The binder covers a surface of the lysine biosynthesis protein LysX, from Pyrodictiaceae, formed by one face of a helix near the N terminus, the strands and loop beside it, and an arginine from a helix much later in the chain. The binder itself is a helical miniprotein of 64 residues. All structures and outcomes described here are computed rather than measured, and real binding may differ.

Target sequence: MFLVVIGLLYDHPRWEEKEICRVAEVLGYKVLPLNVERIVLDLNKRAEWINAADIFLQRSVSFYKAYAYSYYVEAFGGIVVNSSSTIWNCGNKFITTLLLSKAGIPTPKAYLVSSRTAALEVAEVIGYPVVVKPVIGGWGRYVVKADTRDSLDGVLELKESLGAIYNLHYVQEFVNKPGRDIRVFVVGDNVPVAIYRVNKSYWKTNTALGAKAEPLKVDEELEKLALKVANVVGGGILGIDIFEDPERGYLVNEVNANVDFRNTVRVTGYNLARDIVEYIVSLVKR

Starting binder sequence: MKKVKELTPQEYKEFQQFSRWYKKNKGELWKFMFGDVESADPAALSPENRQLLANVFLDYKAKQ

Here is the predicted structure of the unmutated complex.
Amino acid sequence: MFLVVIGLLYDHPRWEEKEICRVAEVLGYKVLPLNVERIVLDLNKRAEWINAADIFLQRSVSFYKAYAYSYYVEAFGGIVVNSSSTIWNCGNKFITTLLLSKAGIPTPKAYLVSSRTAALEVAEVIGYPVVVKPVIGGWGRYVVKADTRDSLDGVLELKESLGAIYNLHYVQEFVNKPGRDIRVFVVGDNVPVAIYRVNKSYWKTNTALGAKAEPLKVDEELEKLALKVANVVGGGILGIDIFEDPERGYLVNEVNANVDFRNTVRVTGYNLARDIVEYIVSLVKR
Amino acid sequence: MKKVKELTPQEYKEFQQFSRWYKKNKGELWKFMFGDVESADPAALSPENRQLLANVFLDYKAKQ
Repeated sequence: MFLVVIGLLYDHPRWEEKEICRVAEVLGYKVLPLNVERIVLDLNKRAEWINAADIFLQRSVSFYKAYAYSYYVEAFGGIVVNSSSTIWNCGNKFITTLLLSKAGIPTPKAYLVSSRTAALEVAEVIGYPVVVKPVIGGWGRYVVKADTRDSLDGVLELKESLGAIYNLHYVQEFVNKPGRDIRVFVVGDNVPVAIYRVNKSYWKTNTALGAKAEPLKVDEELEKLALKVANVVGGGILGIDIFEDPERGYLVNEVNANVDFRNTVRVTGYNLARDIVEYIVSLVKR
Repeated sequence: MKKVKELTPQEYKEFQQFSRWYKKNKGELWKFMFGDVESADPAALSPENRQLLANVFLDYKAKQ
């Protein structure tokens, strides 16, 4: 086996990136850290650092940086995980939902509208409360639950005042889940680990708002669903957020192309960094 | 993995020697993982980074 060099693209080094480096070194591979914020992409030629690695791992937190730098690597013949296609499909809520729905994968009912008037009309069809989300991942924390027409109207008026680019609204039904959601991880063709994210005091259960992680055993149903989702969005290394609906079962809410897994390792003891390194190295041609 | 406080005095001396070797021989990775820490003494690292370095040390030791 020849020495593999992993080009690690990053903007903000977190525990996850450092753990990936440690595990890669343990397994006998080299890591070349590539700070995207210090790299100039000359759009007229191939960057020298593309030749310095056998494969690239994209860990930039910023959606547009992750997309742009993965696209650049691919444009000059490099292999990067996640691919720019997977990053785009997962970071755009409209595209994610449409891809999943076309494949028969259950999702919360969702609508894309391009005016406040249409958003108000669709909310009357869905029934309140409704959830309004930004379409592109950079807006992920601005997810708003609207309980009434007046509150929805006010939120949309504010959003539209920020500029015409914000006139595209993703409107979703409110799923009455049991104060938790599921985060399941996909690494290539495997579903190695899952957790519940629990927040009893707030309807958002994502980790950014203090949700607590609890272990969840991956059963055959969850595994099959996760792998189908991964195939639909373009594969790679994914975190899939799933709601448990009492009547409809699993509803796939979101797919994340840059996974945080520190809390997952802490609560499960499962070292996801090893799966990541082994997977990306497995893609290197001899 | 063993916590830093669980290292014996002899293991801690080995850890300090390893830290100096790692900083010298893996300088780019050192800077990426731990920043521009001037000292190679593990005590100069944050508790989180000290444990990360200890994990690296223990991985190397286990390969012997």

The target helix presents Trp15, Glu17, Lys18, Cys21, Arg22, Glu25 and Val26. Next to it lies a largely nonpolar patch made of Leu8, Tyr10, Pro13, Val31 and Pro33. In the starting model, Phe32 of the binder's second helix rests in this patch, the third helix runs along the target's Lys18, Arg22 and Val26, and the binder's Tyr22, Lys26 and Tyr60 gather around the target's Glu25. Each trial alters the parent sequence, meaning the best design so far, and is judged against it.

The first trial combines L29N in the second helix with E48R in the third, and is predicted to impair binding. In the parent, Leu29 only grazes the target's Glu25, Val31 and Pro33, while Glu48 forms a salt bridge with the target's Arg262. The variant cannot be placed reliably on the target. An arginine facing Arg262 would turn attraction into repulsion, and asparagine suits a nonpolar edge less well than leucine, but the two effects cannot be separated. Neither swap is kept.

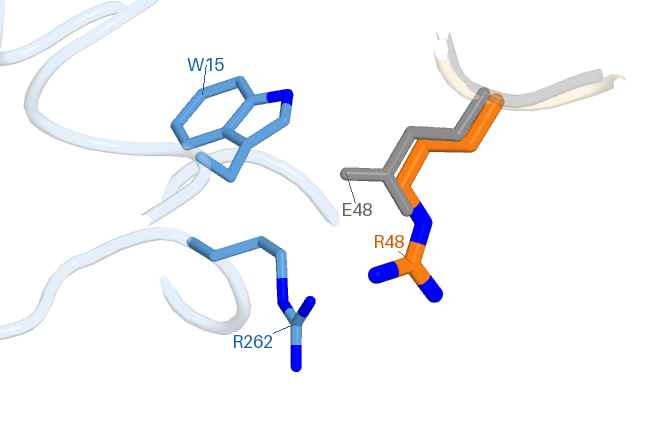
E48R beside the target's Trp15 and Arg262, with the old side chain in gray, the new one in orange and target residues in blue. In every panel, a dashed line is a polar contact in that particular model; the text counts only contacts that most of the models share.

The second trial pairs K26R, in the loop before the second helix, with L52I in the third helix. The modelled interface improves. Arg26 preserves the salt bridge that lysine made with the target's Glu25. Leu52 lay against the target's Lys18 and Arg22, whereas Ile52 meets Lys18 and Trp15, and the binder's Met33 now also leans on Lys18. The branched isoleucine may fit better between the tryptophan ring and the aliphatic stem of the lysine, although the arginine could also contribute. Both swaps enter the parent sequence.

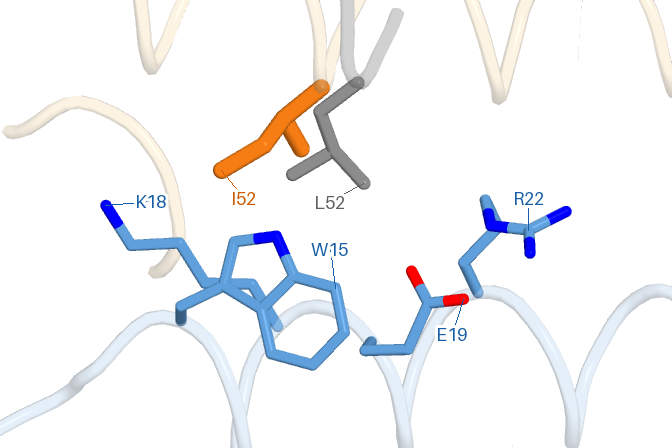
L52I with the target's Trp15, Lys18, Glu19 and Arg22.

In the third trial, D59E in the third helix is expected to reduce affinity sharply. Asp59 sits against the target's Arg22 and Val26 and makes a salt bridge with the arginine. Glutamate keeps the charge and adds just one methylene group, yet the model no longer settles on a binding mode. This suggests a site with little spare room, where the reach of the acid matters as well as its charge. Aspartate stays.

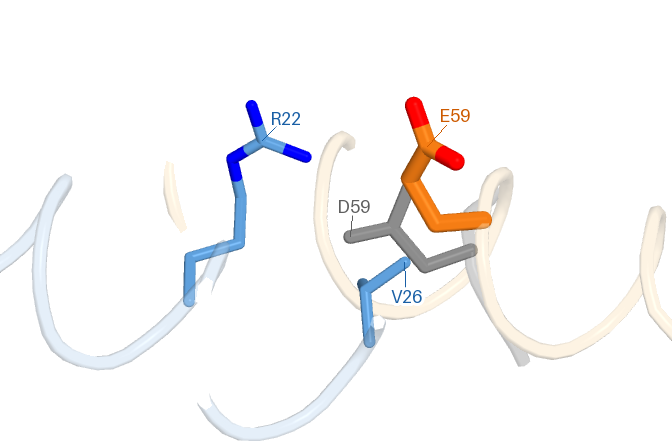
D59E with the target's Arg22 and Val26.

The fourth trial makes N49D and I52L, both in the third helix, and the variant is expected to be a weaker binder. The hydrogen bond from Asn49 to the target's Lys18 becomes a salt bridge, which might look like a gain. However, the restored Leu52 touches Lys18 without reaching Trp15, and the binder's Met33 loses its side-chain contact with Lys18. The result is consistent with a preference for isoleucine at position 52, though a cost from the aspartate cannot be excluded. The pair is discarded.

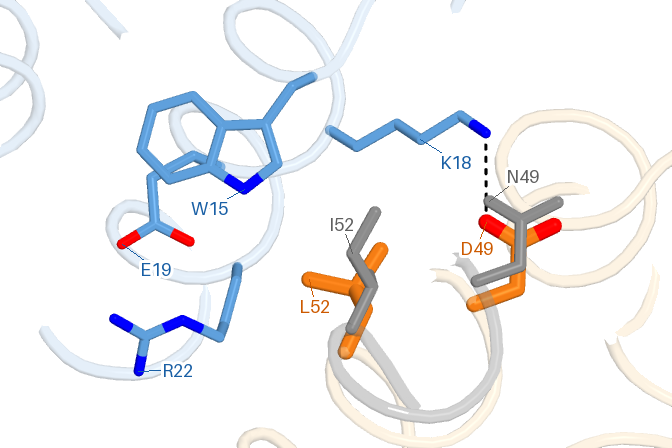
I52L and N49D with the target's Trp15, Lys18, Glu19 and Arg22.

N55Q and D59E, a turn apart on the third helix, make up the fifth trial and are predicted to be very damaging. Asn55 and Asp59 both lie against the target's Arg22 in the parent, and lengthening both leaves no dependable model of the complex. Since D59E did the same alone, little can be concluded about glutamine except that it offers no rescue. The parent is unchanged.

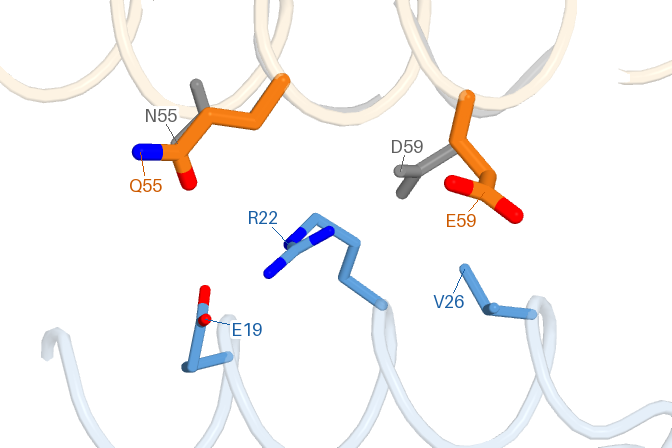
D59E and N55Q, laid onto the parent's pose, with the target's Glu19, Arg22 and Val26.

The sixth trial tests E28K in the second helix, and the modelled interface deteriorates markedly. Glu28 has no consistent contact with the target, and the lysine merely brushes the target's Pro33. These contacts do not explain the loss. Reversing the charge might disturb the binder's own structure or its longer-range electrostatics, but that is conjecture. Glutamate is retained.

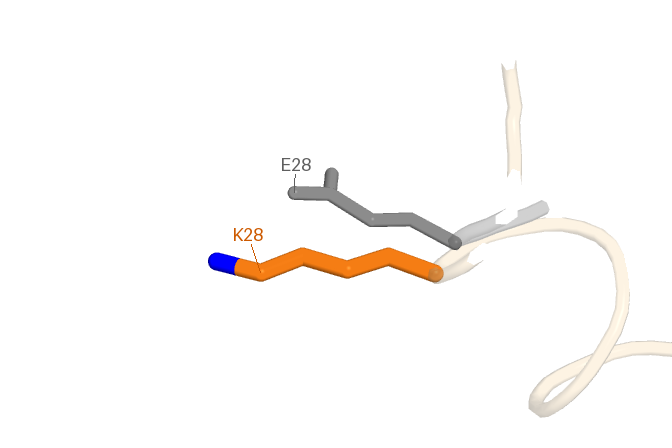
E28K, with no target residue close enough to be drawn.

In the seventh trial, V56L in the third helix is predicted to be tolerated, with no clear gain or loss. Leucine rests against the target's Arg22 as valine did, and the binder's Leu29 picks up contacts with the target's Cys21 and Val31. Either aliphatic residue appears able to cover the arginine's hydrocarbon stem. As the added contacts bring no net benefit, the parent keeps valine.

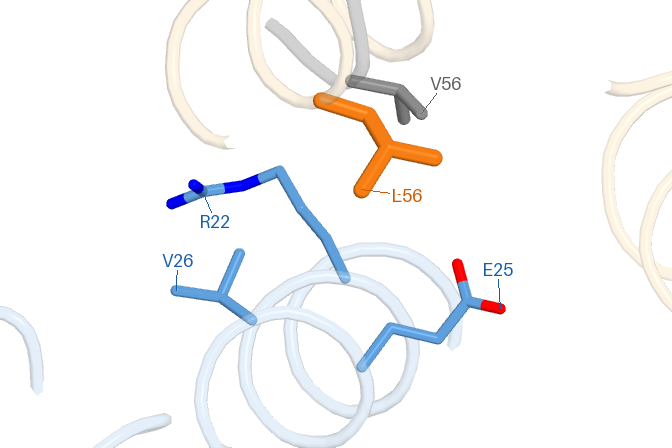
V56L with the target's Arg22, Glu25 and Val26.

The eighth trial, I52F in the third helix, is predicted to impair binding. Phenylalanine keeps the contact with the target's Lys18 but gives up Trp15 for Glu19 and Arg22. Elsewhere, the binder's Met33 parts from the target's Cys21, and its Asn55 from Arg22. The ring probably takes up enough space to unsettle its neighbours, and like leucine it misses the tryptophan. Ile52 remains.

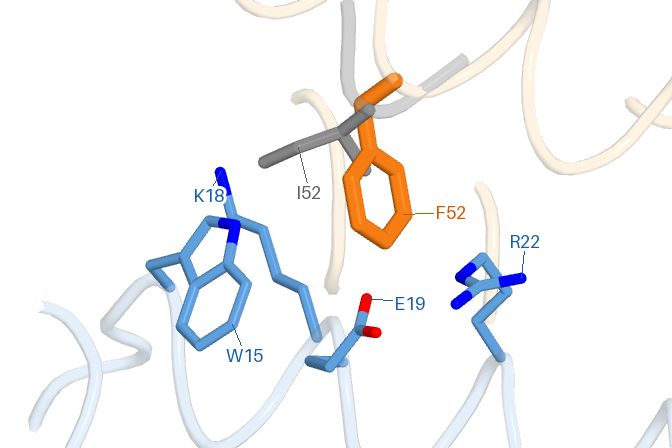
I52F with the target's Trp15, Lys18, Glu19 and Arg22.

The ninth trial introduces M33Y in the second helix, which is expected to enhance affinity. Tyrosine retains the methionine's backbone hydrogen bond to the target's Lys18 and its close contact with Lys18 and Cys21. It also adds a hydrogen bond to the backbone of the target's Arg22. The likely advantage is a ring that covers the same nonpolar surface while carrying a hydroxyl group to a polar partner. Tyr33 joins the parent sequence.

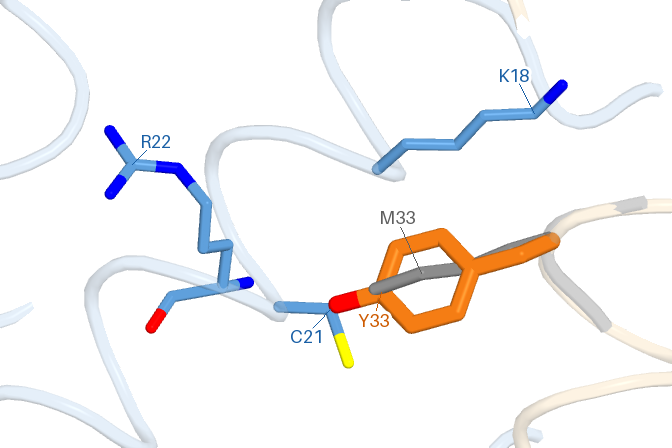
M33Y with the target's Lys18, Cys21 and Arg22.

With Y60E in the third helix, the tenth trial gives a variant expected to bind more weakly. Tyr60, which was hydrogen-bonded to the target's Glu25 in the starting model, only skims it in the current parent. Glutamate makes no lasting contact, and the binder's Lys63 loses the hydrogen bond it now makes to the Glu25 backbone. Repulsion between the two acids is plausible, as is a loss of support from the aromatic ring. The swap is dropped.

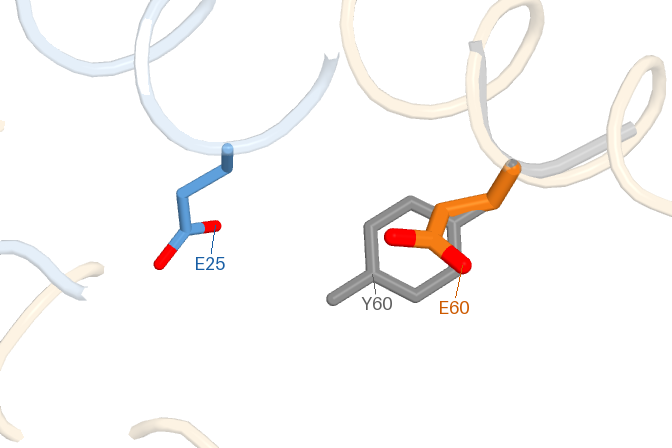
Y60E with the target's Glu25.

The eleventh trial combines D59G and K63A toward the end of the third helix, and the modelled interface deteriorates. Glycine forfeits the salt bridge to the target's Arg22 and scarcely reaches Val26, while alanine cannot replace the lysine's hydrogen bond to the Glu25 backbone. New contacts from the binder's Tyr22 to Glu25, and from its Leu29 to Val31, do not make up the difference. Glycine may also loosen the helix. The loss is smaller than with D59E, hinting that added bulk at position 59 is harder to accommodate than a gap. Neither swap is adopted.

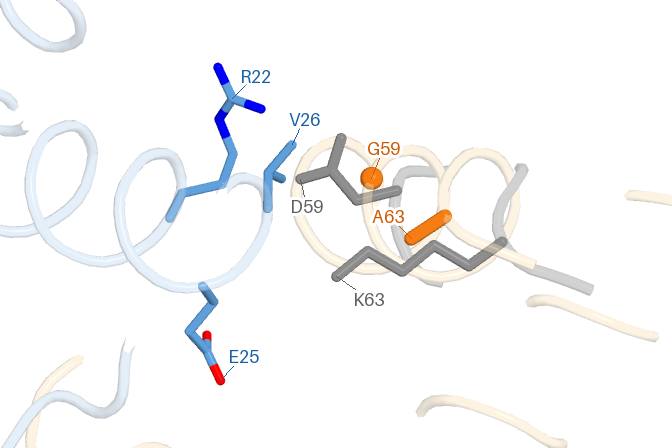
D59G and K63A with the target's Arg22, Glu25 and Val26.

In the twelfth trial, N55I and D59F in the third helix are expected to reduce affinity greatly. Ile55 still meets the target's Arg22, but Phe59 touches only Val26, and the salt bridge to Arg22 disappears. The binder's Arg26 and Lys63 lose their bonds to the target's Glu25, and its Val56 leaves Arg22. In exchange, the binder's Tyr22 and Tyr33 hydrogen-bond to Glu25 and Ile52 reaches Arg22. This rearrangement suggests that nonpolar bulk is a poor substitute for the small polar pair, although neither swap is tested alone. Both are set aside.

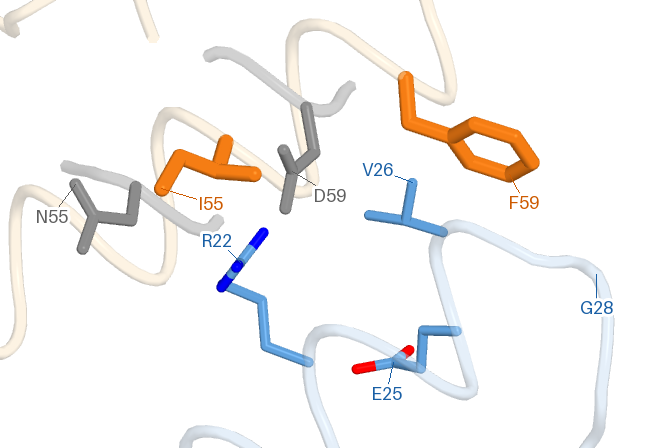
D59F and N55I with the target's Arg22, Glu25, Val26 and Gly28.

The thirteenth trial joins Y33R in the second helix to Y60L in the third and is predicted to impair binding severely. No trustworthy placement emerges. Arginine removes the ring that covered the target's Lys18 and Cys21 and brings a positive charge close to Lys18 and Arg22. That seems the likelier cause, but leucine also displaces the tyrosine beside the target's Glu25 and may share the blame. Both tyrosines stay.

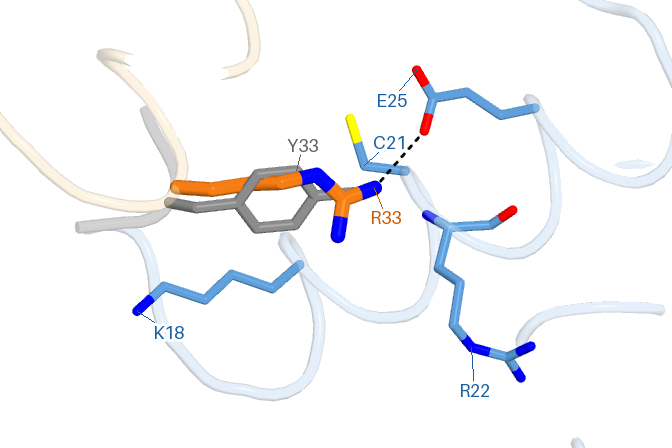
Y33R with the target's Lys18, Cys21, Arg22 and Glu25.

V56D in the third helix, the fourteenth trial, is predicted to be highly damaging. Val56 lies against the target's Arg22, so an acid might seem a natural partner, yet the complex becomes too uncertain to describe. Given that leucine was tolerated, this position probably needs a nonpolar side chain against the arginine's stem, where a carboxylate would be costly to strip of water. Valine is kept.

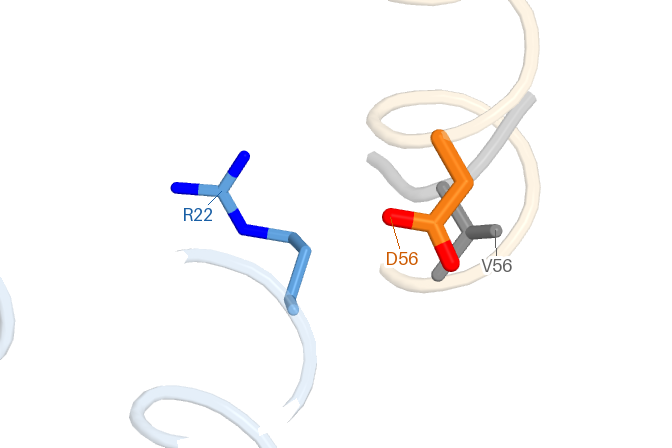
V56D with the target's Arg22.

The fifteenth trial pairs L29T in the second helix with Y60R in the third, and the modelled interface deteriorates badly. In the parent, Leu29 rests on the target's Pro33 and Tyr60 lightly touches Glu25. The variant has no well-defined position on the target, so there is no evidence that arginine pairs with Glu25. Threonine offers less nonpolar surface than leucine, but either swap could be responsible. The parent stands.

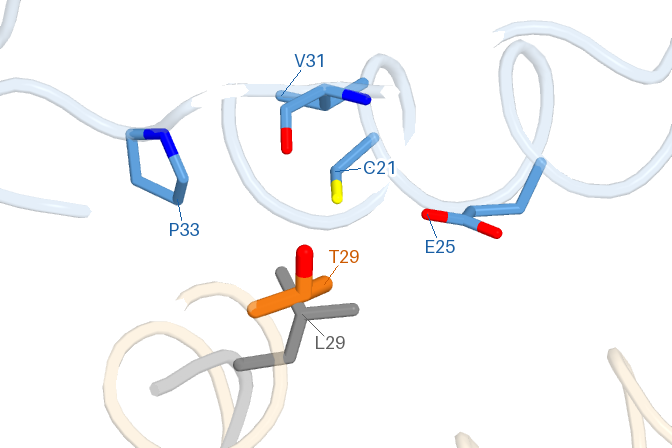
L29T with the target's Cys21, Glu25, Val31 and Pro33.

In the sixteenth trial, L29F in the second helix yields a design expected to be a much weaker binder. Phenylalanine keeps the contact with the target's Pro33 and adds Cys21, so the contacts alone do not account for the result. Together with the earlier swaps here, it suggests that the position depends on leucine's size and shape as well as its nonpolar character. Leu29 is retained.

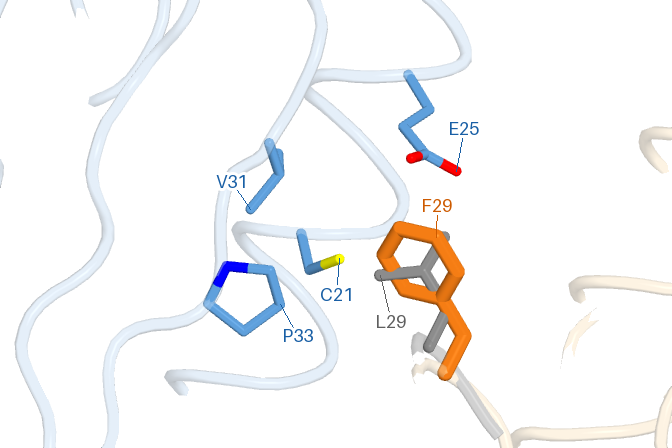
L29F with the target's Cys21, Glu25, Val31 and Pro33.

The best design overall is the one from the ninth trial, carrying K26R, M33Y and L52I. Its interface is modelled with confidence, and it is predicted to bind far better than the starting design.

Final binder sequence: MKKVKELTPQEYKEFQQFSRWYKKNRGELWKFYFGDVESADPAALSPENRQILANVFLDYKAKQ

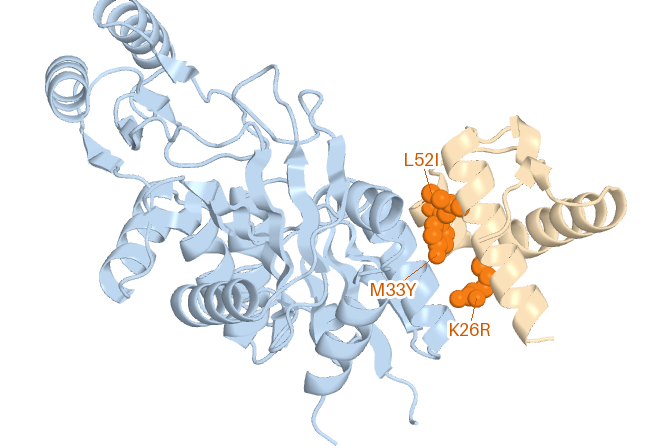
The whole final complex, with the target in pale blue, the binder in pale orange and the side chains that differ from the start as orange spheres.

For this target, the predictions favor a binder with an aromatic core and closely fitted residues around Lys18 and Arg22. On the binder's second helix, Phe32, which was never varied, fills the patch around the target's Leu8, Tyr10, Pro13, Cys21 and Pro33, with Leu29 at its edge. Tyrosine at position 33 covers Lys18 and Cys21 and hydrogen-bonds to the target backbone. On the third helix, the predictions favor isoleucine at 52 against Trp15 and Lys18, valine or leucine at 56, and the short polar Asn55 and Asp59 against Arg22. Around this core, the binder's Arg26 and Lys63 engage the target's Glu25, Asn49 bonds to Lys18, and Glu48 pairs with Arg262. Glu28 and Tyr60 are worth keeping despite making little direct contact.

The swaps to avoid are phenylalanine at 29 or 52, a longer side chain at 59, an acid at 56 or 60, and lysine at 28. Paired trials also argue, less directly, against polar residues at 29, arginine at 33 or 48, and removing the side chains that anchor the end of the third helix. In these models, an extra contact or an opposite charge near the target is not enough unless the side chain also fits its site.